User: The target is a FeoA family protein from Succinimonas.

Target sequence: MLFSELKSGQVAEIKAIKAGELHARRLYEMGFLPHTRISLEHVATLGSPVIAGIRGFCIVLGKKDADSIEVEVISE

Starting antibody Fv, numbered sequentially along each chain: VH: QVQLVQSGAEVKKPGSSVKVSCKASGGNIINDEIIWVRQAPGQGLEWMGRILLSYGVTNYAQKFQGRVTITADKSTTTAYMELSSLRSEDTAVYYCARYVLIGSYPLILDWGQGTLVTVSS VL: DIQMTQSPSTLSASVGDRVTITCRASQSIDDYLAWYQQKPGKAPKLLIYKASTLQSGVPSRFSGSGSGTEFTLTISSLQPDDFATYYCQQAEEAPLTFGQGTKLEIK

Structure prediction before any mutation:
Amino acid sequence: MLFSELKSGQVAEIKAIKAGELHARRLYEMGFLPHTRISLEHVATLGSPVIAGIRGFCIVLGKKDADSIEVEVISE
Amino acid sequence: QVQLVQSGAEVKKPGSSVKVSCKASGGNIINDEIIWVRQAPGQGLEWMGRILLSYGVTNYAQKFQGRVTITADKSTTTAYMELSSLRSEDTAVYYCARYVLIGSYPLILDWGQGTLVTVSS
Amino acid sequence: DIQMTQSPSTLSASVGDRVTITCRASQSIDDYLAWYQQKPGKAPKLLIYKASTLQSGVPSRFSGSGSGTEFTLTISSLQPDDFATYYCQQAEEAPLTFGQGTKLEIK
């Protein structure tokens, strides 16, 4: 499933980045790596941006980025 | 370069609350986190929680859930940590710190000077 | 939660010595490990992040190594200014956790 499909408070594991080469490279450089835990911390009023929790840090993601991160839910 | 300045030392009675302030200056930190870490006398460092200043998103260590509240005032770039139902074991130096992302790596870069909170009967 | 265990708890050494402090994580943290120095009455100061990357302004006698679950901080030639307590800290996941500390005493 995609990170954009998580519900607030869910924790997942990153499986892959589903984006073109340049966009995927940028996400990898930001630390969105396979096997890394990621959580949905907040959804802004209009549904975008979203706040991802990764490595104990919050990152603001736009819809395009959130739709590019393939995840597997670990816990609720 | 960012500087974090905390409010002064406090002496509190058991059962009361304390609110420590942490004012950030010297940089654009709106996308950074302020974390709170405490250190009891002669002891190690213990993470209490965090706030993302831009959106007010908070998370707390389970040990402090229900007793700690972290807030911020974006207009003054000031974070606050309030700890309620104080006990003698809450006697510690309370630090705020700036938690930042450098490249892909999060780290605790800037620390406040610390605020001693003494809880005595 | 990821537990961080340091050894030794106290280390005595002389100026000029090479000292090694170790840190073990209860599960893999890849290279998301930082080292801090703390002197009495002061806030901690970042020395190393990403297990081995030296923070700006930190003397080159400090080095870090390791990945996964075992990490080492090394001071190649101990100086009087290095008398302090050292902490490791994992940055793989919240809650952030610290080792219990290693007090380095200079003989």
């Amino acid at each position: 499933m995609l990170f954009s499909e998580l519900k607030s408070g869910q924790v997942a594991e990153i499986k892959a980045i589903k984006a073109g080469e340049l966009h995927a490279r940028r996400l990898y450089e930001m630390g969105f790596l396979p096997h890394t835990r990621i959580s949905l911390e907040h959804v802004a009023t209009l549904g975008s941006p979203v706040i991802a929790g990764i490595r104990g840090f919050c990152i603001v993601l736009g819809k395009k980025d959130a739709d590019s991160i393939e995840v597997e839910v670990i816990s609720e | 370069q960012v500087q974090l300045v905390q409010s002064g030392a406090e002496v509190k009675k058991p059962g009361s609350s304390v609110k420590v302030s942490c004012k950030a200056s010297g940089g654009n930190i709106i996308n950074d986190e302020i974390i709170w870490v405490r250190q009891a006398p002669g002891q190690g460092l213990e993470w209490m929680g965090r706030i993302l200043l831009s959106y007010g998103v908070t998370n707390y260590a389970q040990k402090f859930q229900g007793r700690v509240t972290i807030t911020a005032d974006k207009s003054t770039t000031t974070a606050y940590m309030e700890l309620s139902s104080l006990r003698s074991e809450d006697t510690a130096v309370y630090y705020c710190a700036r938690y930042v992302l450098i490249g892909s790596y999060p780290l605790i870069l800037d620390w406040g000077q610390g605020t001693l909170v003494t809880v005595s009967s | 939660d990821i537990q961080m265990t340091q050894s030794p708890s106290t280390l005595s050494a002389s100026v000029g010595d090479r000292v090694t402090i170790t840190c073990r994580a209860s599960q893999s943290i890849d290279d998301y490990l930082a080292w801090y120095q703390q002197k009495p009455g002061k806030a901690p100061k970042l020395l190393i992040y990403k297990a081995s990357t030296l923070q700006s302004g930190v003397p080159s006698r400090f080095s870090g190594s390791g990945s996964g679950t075992e990490f080492t901080l090394t001071i190649s030639s101990l100086q009087p200014d290095d008398f302090a307590t050292y902490y490791c800290q994992q940055a793989e996941e919240a809650p952030l956790t610290f080792g219990q500390g290693t007090k380095l005493e200079i003989k």

All structures and effects on binding here are computed predictions, not measurements.

Should I expect heavy-chain glycine 103 to alanine to boost binding?

Reply: No, expect a decline. Gly103, in CDR-H3, only grazes target Glu29, and the alanine variant cannot be placed with confidence. So faint a contact does not explain the loss, though the loop may need glycine's flexibility. The starting design stays.

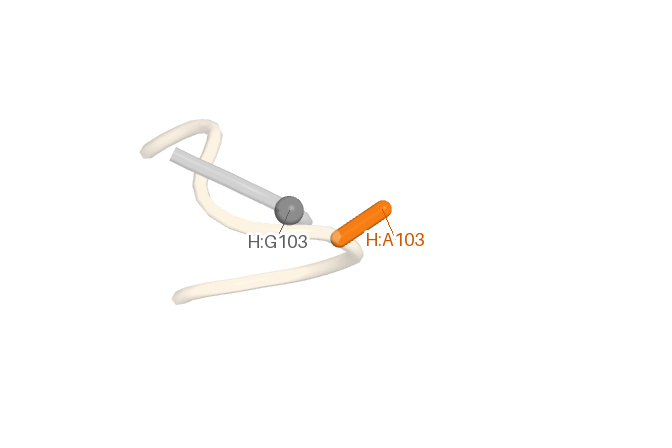
Heavy-chain glycine 103 to alanine, with no target residue near enough to draw; close-ups show old side chains in gray, new ones in orange and target residues in blue. Dashes in these pictures mark polar contacts in a single prediction; the text goes by what most predictions agree on, which may be fewer bonds.

User: How is recognition affected by heavy-chain asparagine 59 to serine, glycine 103 to glutamine and proline 106 to arginine?

Reply: Recognition is predicted to suffer, so none is kept. Asn59 hydrogen-bonds to target Glu41, Pro106 rests against target Phe57, and Gly103 lies near target Glu29. The variant has no reliable pose, and the blame cannot be assigned to one substitution.

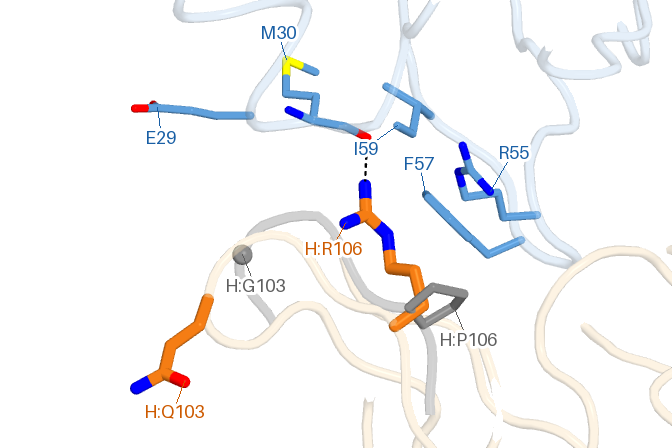
Heavy-chain proline 106 to arginine and glycine 103 to glutamine, with target Glu29, Met30, Arg55 and Phe57.

User: How does heavy-chain glutamate 33 to phenylalanine fare against the best design so far?

Reply: It fares worse in the prediction and is dropped. Glu33, in CDR-H1, lies against target Phe57 and Cys58 and hydrogen-bonds to the Cys58 backbone. Where phenylalanine would sit is uncertain, but its side chain cannot make that bond and may crowd the target strand.

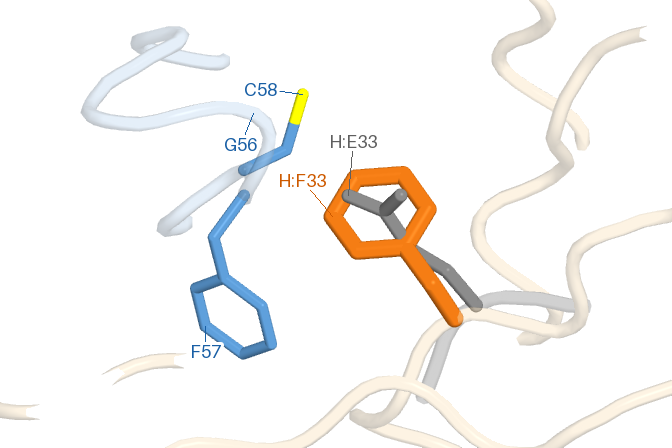
Heavy-chain glutamate 33 to phenylalanine, with target Gly56, Phe57 and Cys58.

User: Should I expect a boost from heavy-chain valine 57 to proline?

Reply: No, weaker binding is predicted, so valine stays. Val57, in CDR-H2, leans on target His42, while the variant finds no clear binding position. Proline restricts the backbone and removes its amide hydrogen, which may distort this loop.

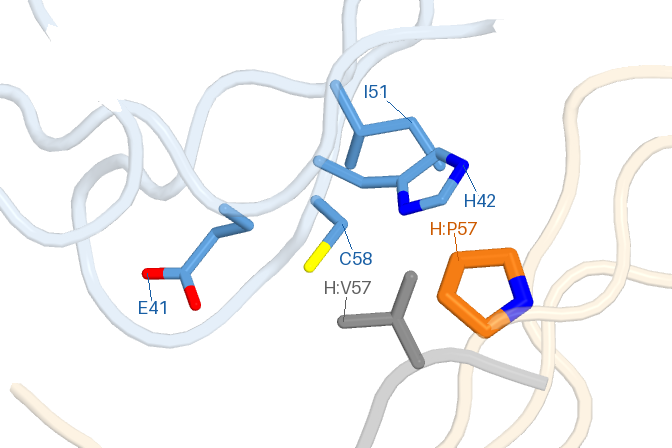
Heavy-chain valine 57 to proline, with target Glu41, His42, Ile51 and Cys58.

User: Could you help me understand what heavy-chain tyrosine 55 to methionine does to recognition?

Reply: Predicted recognition suffers, and tyrosine is retained. Tyr55, also in CDR-H2, covers the hydrophobic target residues Ile51 and Val60. Methionine's contacts are uncertain, but a flexible chain plausibly covers this patch less well than a broad ring.

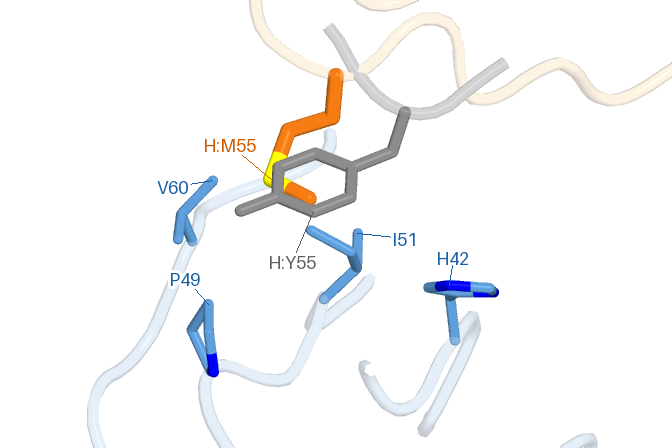
Heavy-chain tyrosine 55 to methionine, with target His42, Pro49, Ile51 and Val60.

User: How does the design fare with heavy-chain arginine 50 to histidine, heavy-chain tyrosine 99 to serine and light-chain alanine 94 to serine?

Reply: It is predicted to fare worse, so the starting design remains the best so far. Heavy-chain Arg50 forms a salt bridge with target Glu41 and a hydrogen bond to the target's Gly56 backbone. Heavy-chain Tyr99 bonds to the backbone of target Arg55 and lies over the adjacent Gly56 and Phe57, while light-chain Ala94 just brushes that glycine. No dependable pose emerges. The shorter heavy-chain replacements may fail to reach their partners, though this step isolates neither.

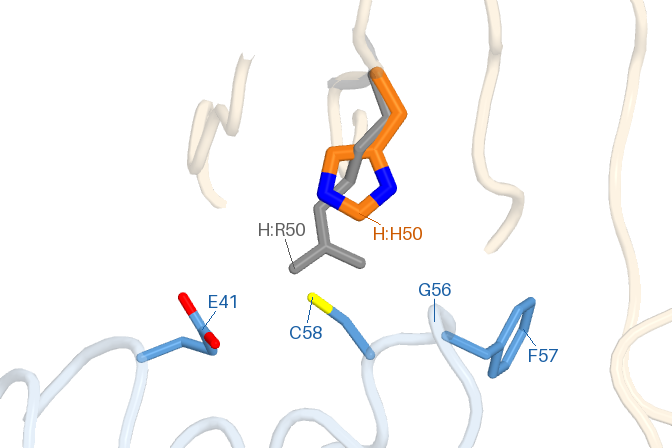
Heavy-chain arginine 50 to histidine, overlaid on the earlier design's pose, with target Glu41, Gly56, Phe57 and Cys58.

User: Should I expect heavy-chain leucine 101 to lysine, heavy-chain serine 104 to alanine and light-chain alanine 91 to serine to boost binding?

Reply: Yes, a boost is predicted, and all three are carried forward. In CDR-H3, Leu101 rests on target Phe57. Lys101 keeps that contact and adds a hydrogen bond to the backbone of target Met30, as suits a long hydrocarbon stem with a polar tip. Where Ser104 presses on target Met30, Ala104 only skims target Glu29, Met30 and Gly31. Light-chain residue 91 grazes target Arg55 either way.

Elsewhere, light-chain Glu93 gains packing against target Arg37, and heavy-chain Arg50 loses its bond to target Gly56. The lysine's new bond could explain the gain, but no substitution can be credited alone.

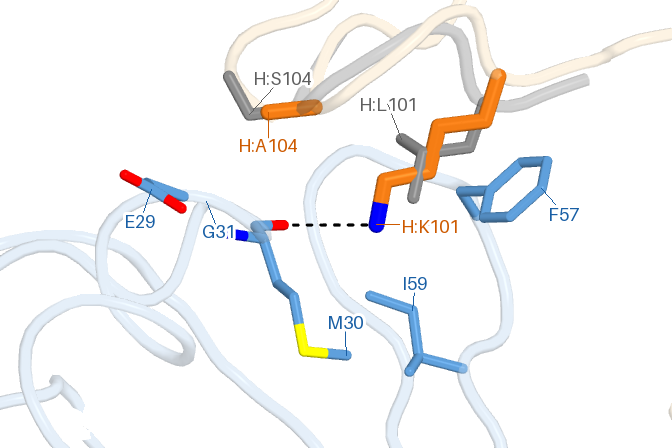
Heavy-chain leucine 101 to lysine and serine 104 to alanine, with target Glu29, Met30, Gly31 and Phe57.

User: What effect does light-chain tyrosine 32 to serine have on recognition?

Reply: Recognition is predicted to suffer badly, so it is dropped. Tyr32, in CDR-L1, both packs against target Arg55 and hydrogen-bonds to it. The variant cannot be confidently positioned, and serine is probably too small to support the long arginine side chain.

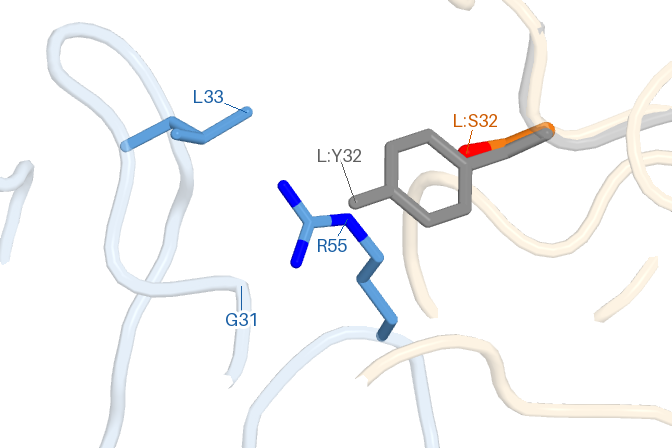
Light-chain tyrosine 32 to serine, overlaid on the earlier design's pose, with target Gly31, Leu33 and Arg55.

User: Briefly, how does light-chain glutamate 93 to threonine compare with the best design so far?

Reply: It fares about equally in the prediction, and glutamate stays. Glu93, in CDR-L3, packs against target Arg37 and forms a salt bridge with it. Threonine keeps only the packing, which suggests that this charge pair contributes little.

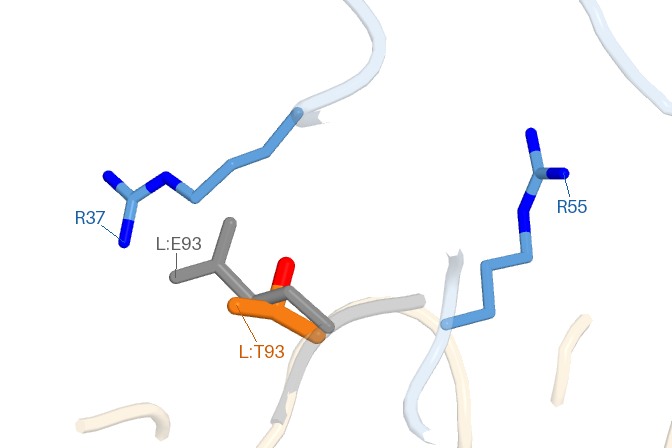
Light-chain glutamate 93 to threonine, with target Arg37 and Arg55.

User: Should I expect light-chain tyrosine 32 to phenylalanine to strengthen binding?

Reply: Yes, a gain is expected, making this the best design so far. Phe32 gives up the hydrogen bond to target Arg55 but still lies against it. Meanwhile, heavy-chain Lys101 gains contact with target Ile59, and heavy-chain Ala104 forms a backbone-to-backbone hydrogen bond with target Glu29. Taken with the serine result, this suggests that the ring matters and the hydroxyl is dispensable.

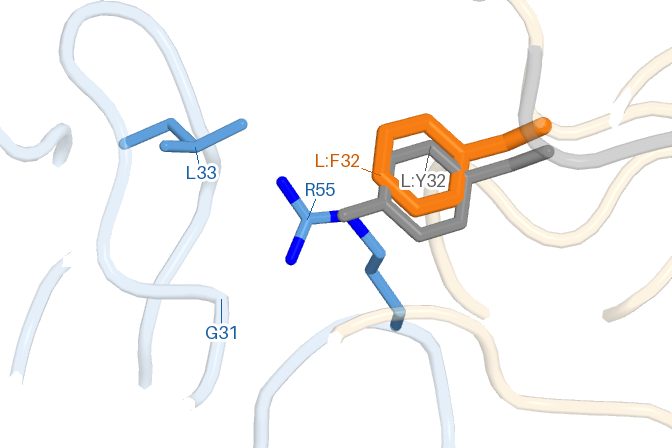
Light-chain tyrosine 32 to phenylalanine, with target Gly31, Leu33 and Arg55.

User: I wonder how recognition responds to heavy-chain asparagine 59 to tyrosine, lysine 101 to tyrosine and glycine 103 to lysine.

Reply: Predicted recognition falls sharply, and none is kept. Asn59 bonds to target Glu41, Lys101 bonds to target Met30 while touching Phe57 and Ile59, and Gly103 skims target Glu29 and Met30. All three replacements add bulk, so crowding is plausible, but without a trustworthy pose the cause remains open.

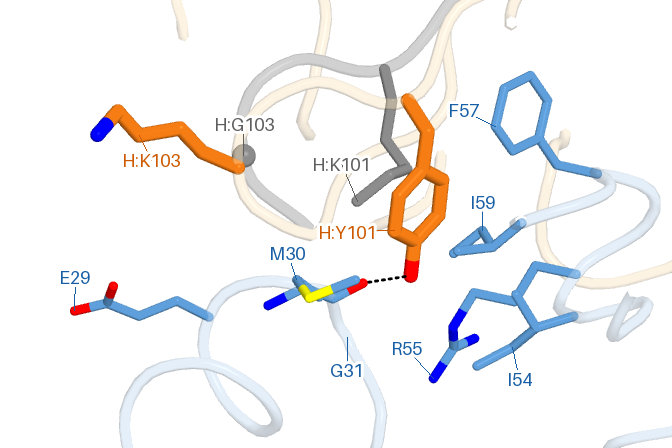
Heavy-chain lysine 101 to tyrosine and glycine 103 to lysine, with target Glu29, Met30, Phe57 and Ile59.

User: How does light-chain serine 91 to glutamate fare?

Reply: It is predicted to fare far worse, so serine stays. Ser91, in CDR-L3, makes only glancing contact with target Arg55. An acid near an arginine might seem attractive, yet no convincing pose results. There may be too little room for a larger, charged group, especially beside light-chain Glu92.

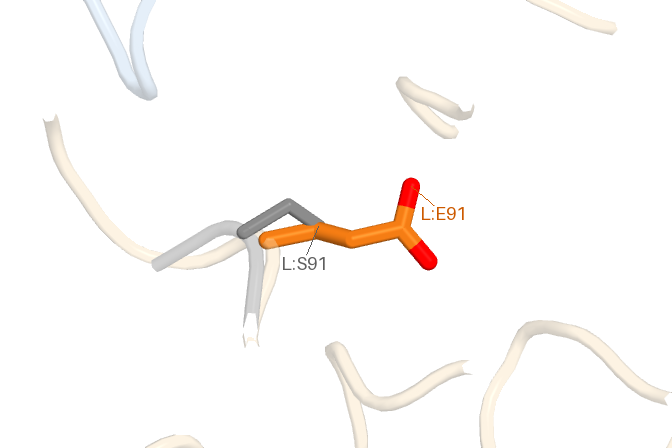
Light-chain serine 91 to glutamate, overlaid on the earlier design's pose, with no target residue near enough to draw.

User: Should I expect heavy-chain glutamate 33 to asparagine to boost binding?

Reply: Yes, a large boost is predicted, and it is carried forward. Like glutamate, Asn33 sits against target Phe57 and Cys58 and bonds to the Cys58 backbone. Heavy-chain Asn59 loses its bond to target Glu41, and heavy-chain Lys101 its contact with target Ile59, so the contacts do not explain the gain. A compact, neutral amide may be easier to bury against this strand than a charged group, while still bonding as phenylalanine cannot.

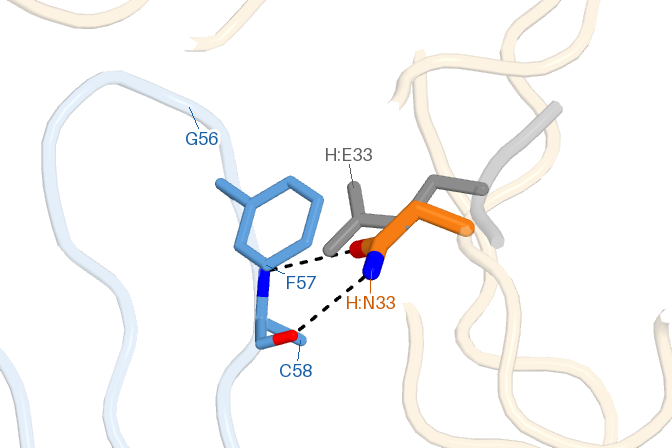
Heavy-chain glutamate 33 to asparagine, with target Gly56, Phe57 and Cys58.

User: What happens to recognition with heavy-chain threonine 58 to alanine, heavy-chain proline 106 to valine and light-chain serine 91 to tyrosine?

Reply: Recognition is expected to suffer greatly, and all three are dropped. Heavy-chain Ala58 loses threonine's faint touch on target Glu41. Heavy-chain Pro106 lies against target Arg55 and Phe57, whereas valine keeps only Phe57. Light-chain Tyr91, despite its size, just grazes target Arg55 as serine does.

Heavy-chain Asn59 and Lys101 regain the contacts lost in the previous step, while heavy-chain Val57 loses its packing against target Glu41. Losing proline's rigidity or adding tyrosine's bulk could be responsible, but the effects cannot be separated.

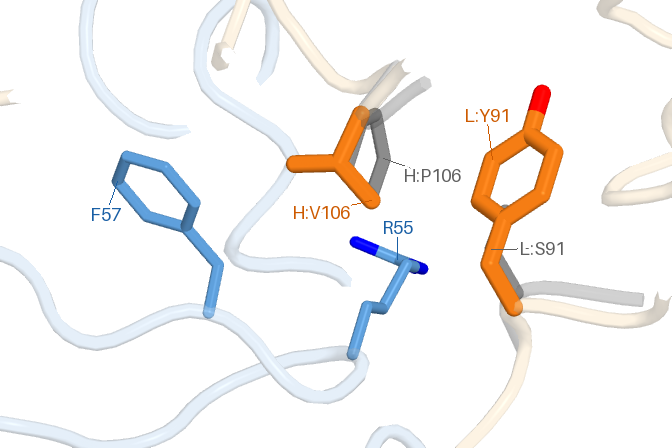
Heavy-chain proline 106 to valine and light-chain serine 91 to tyrosine, with target Arg55 and Phe57.

User: How does light-chain glutamate 93 to threonine fare on the design as it now stands?

Reply: Again it is predicted to fare about equally, so glutamate stays. The salt bridge with target Arg37 gives way to a marginal contact, another sign that this pairing matters little.

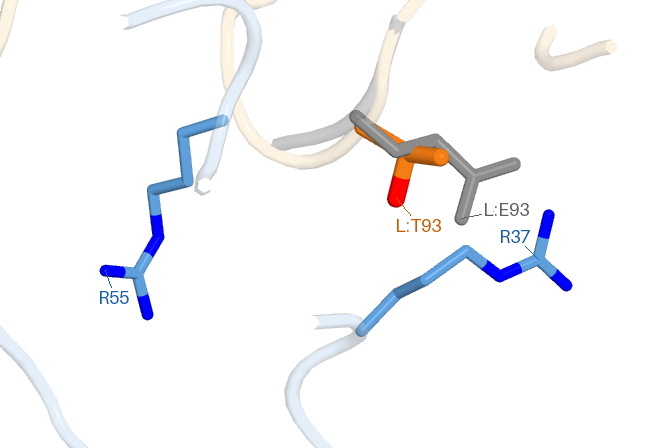
Light-chain glutamate 93 to threonine, with target Arg37 and Arg55.

User: Which design is best overall?

Reply: The one that combines heavy-chain Asn33, Lys101 and Ala104 with light-chain Phe32 and Ser91. It is predicted to bind far better than the starting design, and its interface is modelled with confidence.

Its sequence: VH: QVQLVQSGAEVKKPGSSVKVSCKASGGNIINDNIIWVRQAPGQGLEWMGRILLSYGVTNYAQKFQGRVTITADKSTTTAYMELSSLRSEDTAVYYCARYVKIGAYPLILDWGQGTLVTVSS VL: DIQMTQSPSTLSASVGDRVTITCRASQSIDDFLAWYQQKPGKAPKLLIYKASTLQSGVPSRFSGSGSGTEFTLTISSLQPDDFATYYCQQSEEAPLTFGQGTKLEIK

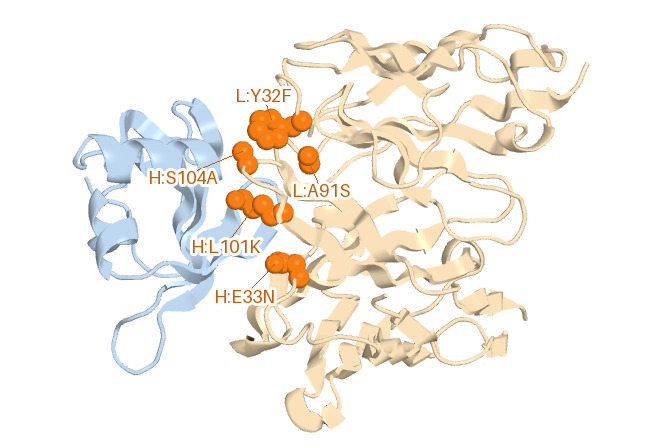
The whole final complex, with the target in pale blue, the binder in pale orange and the side chains that differ from the start as orange spheres.

User: What does this target want from a binder?

Reply: The predictions favor a close fit around target Arg55 to Cys58, with hydrogen bonds to its backbone. In the best design these come from heavy-chain Asn33, Arg50 and Tyr99, and the clearest gain comes from a small, neutral, polar side chain at position 33. Target Arg55 is held by an aromatic ring at light-chain 32, preferably phenylalanine, a salt bridge from light-chain Glu92 and packing from heavy-chain Pro106.

Around this core, heavy-chain Leu52, Tyr55 and Val57 supply hydrophobic cover for target Ile51 and its neighbors, and heavy-chain Arg50 pairs with target Glu41. Heavy-chain Lys101 and Ala104 bond to the backbone of target Met30 and Glu29, though they are favored only as part of a combined step. Light-chain 93 accepts glutamate or threonine.

The predictions argue against phenylalanine at heavy-chain 33, proline at heavy-chain 57, and removing the rings at heavy-chain 55 or light-chain 32. They also favor keeping glycine at heavy-chain 103 and a small residue at light-chain 91, even though both make little contact with the target.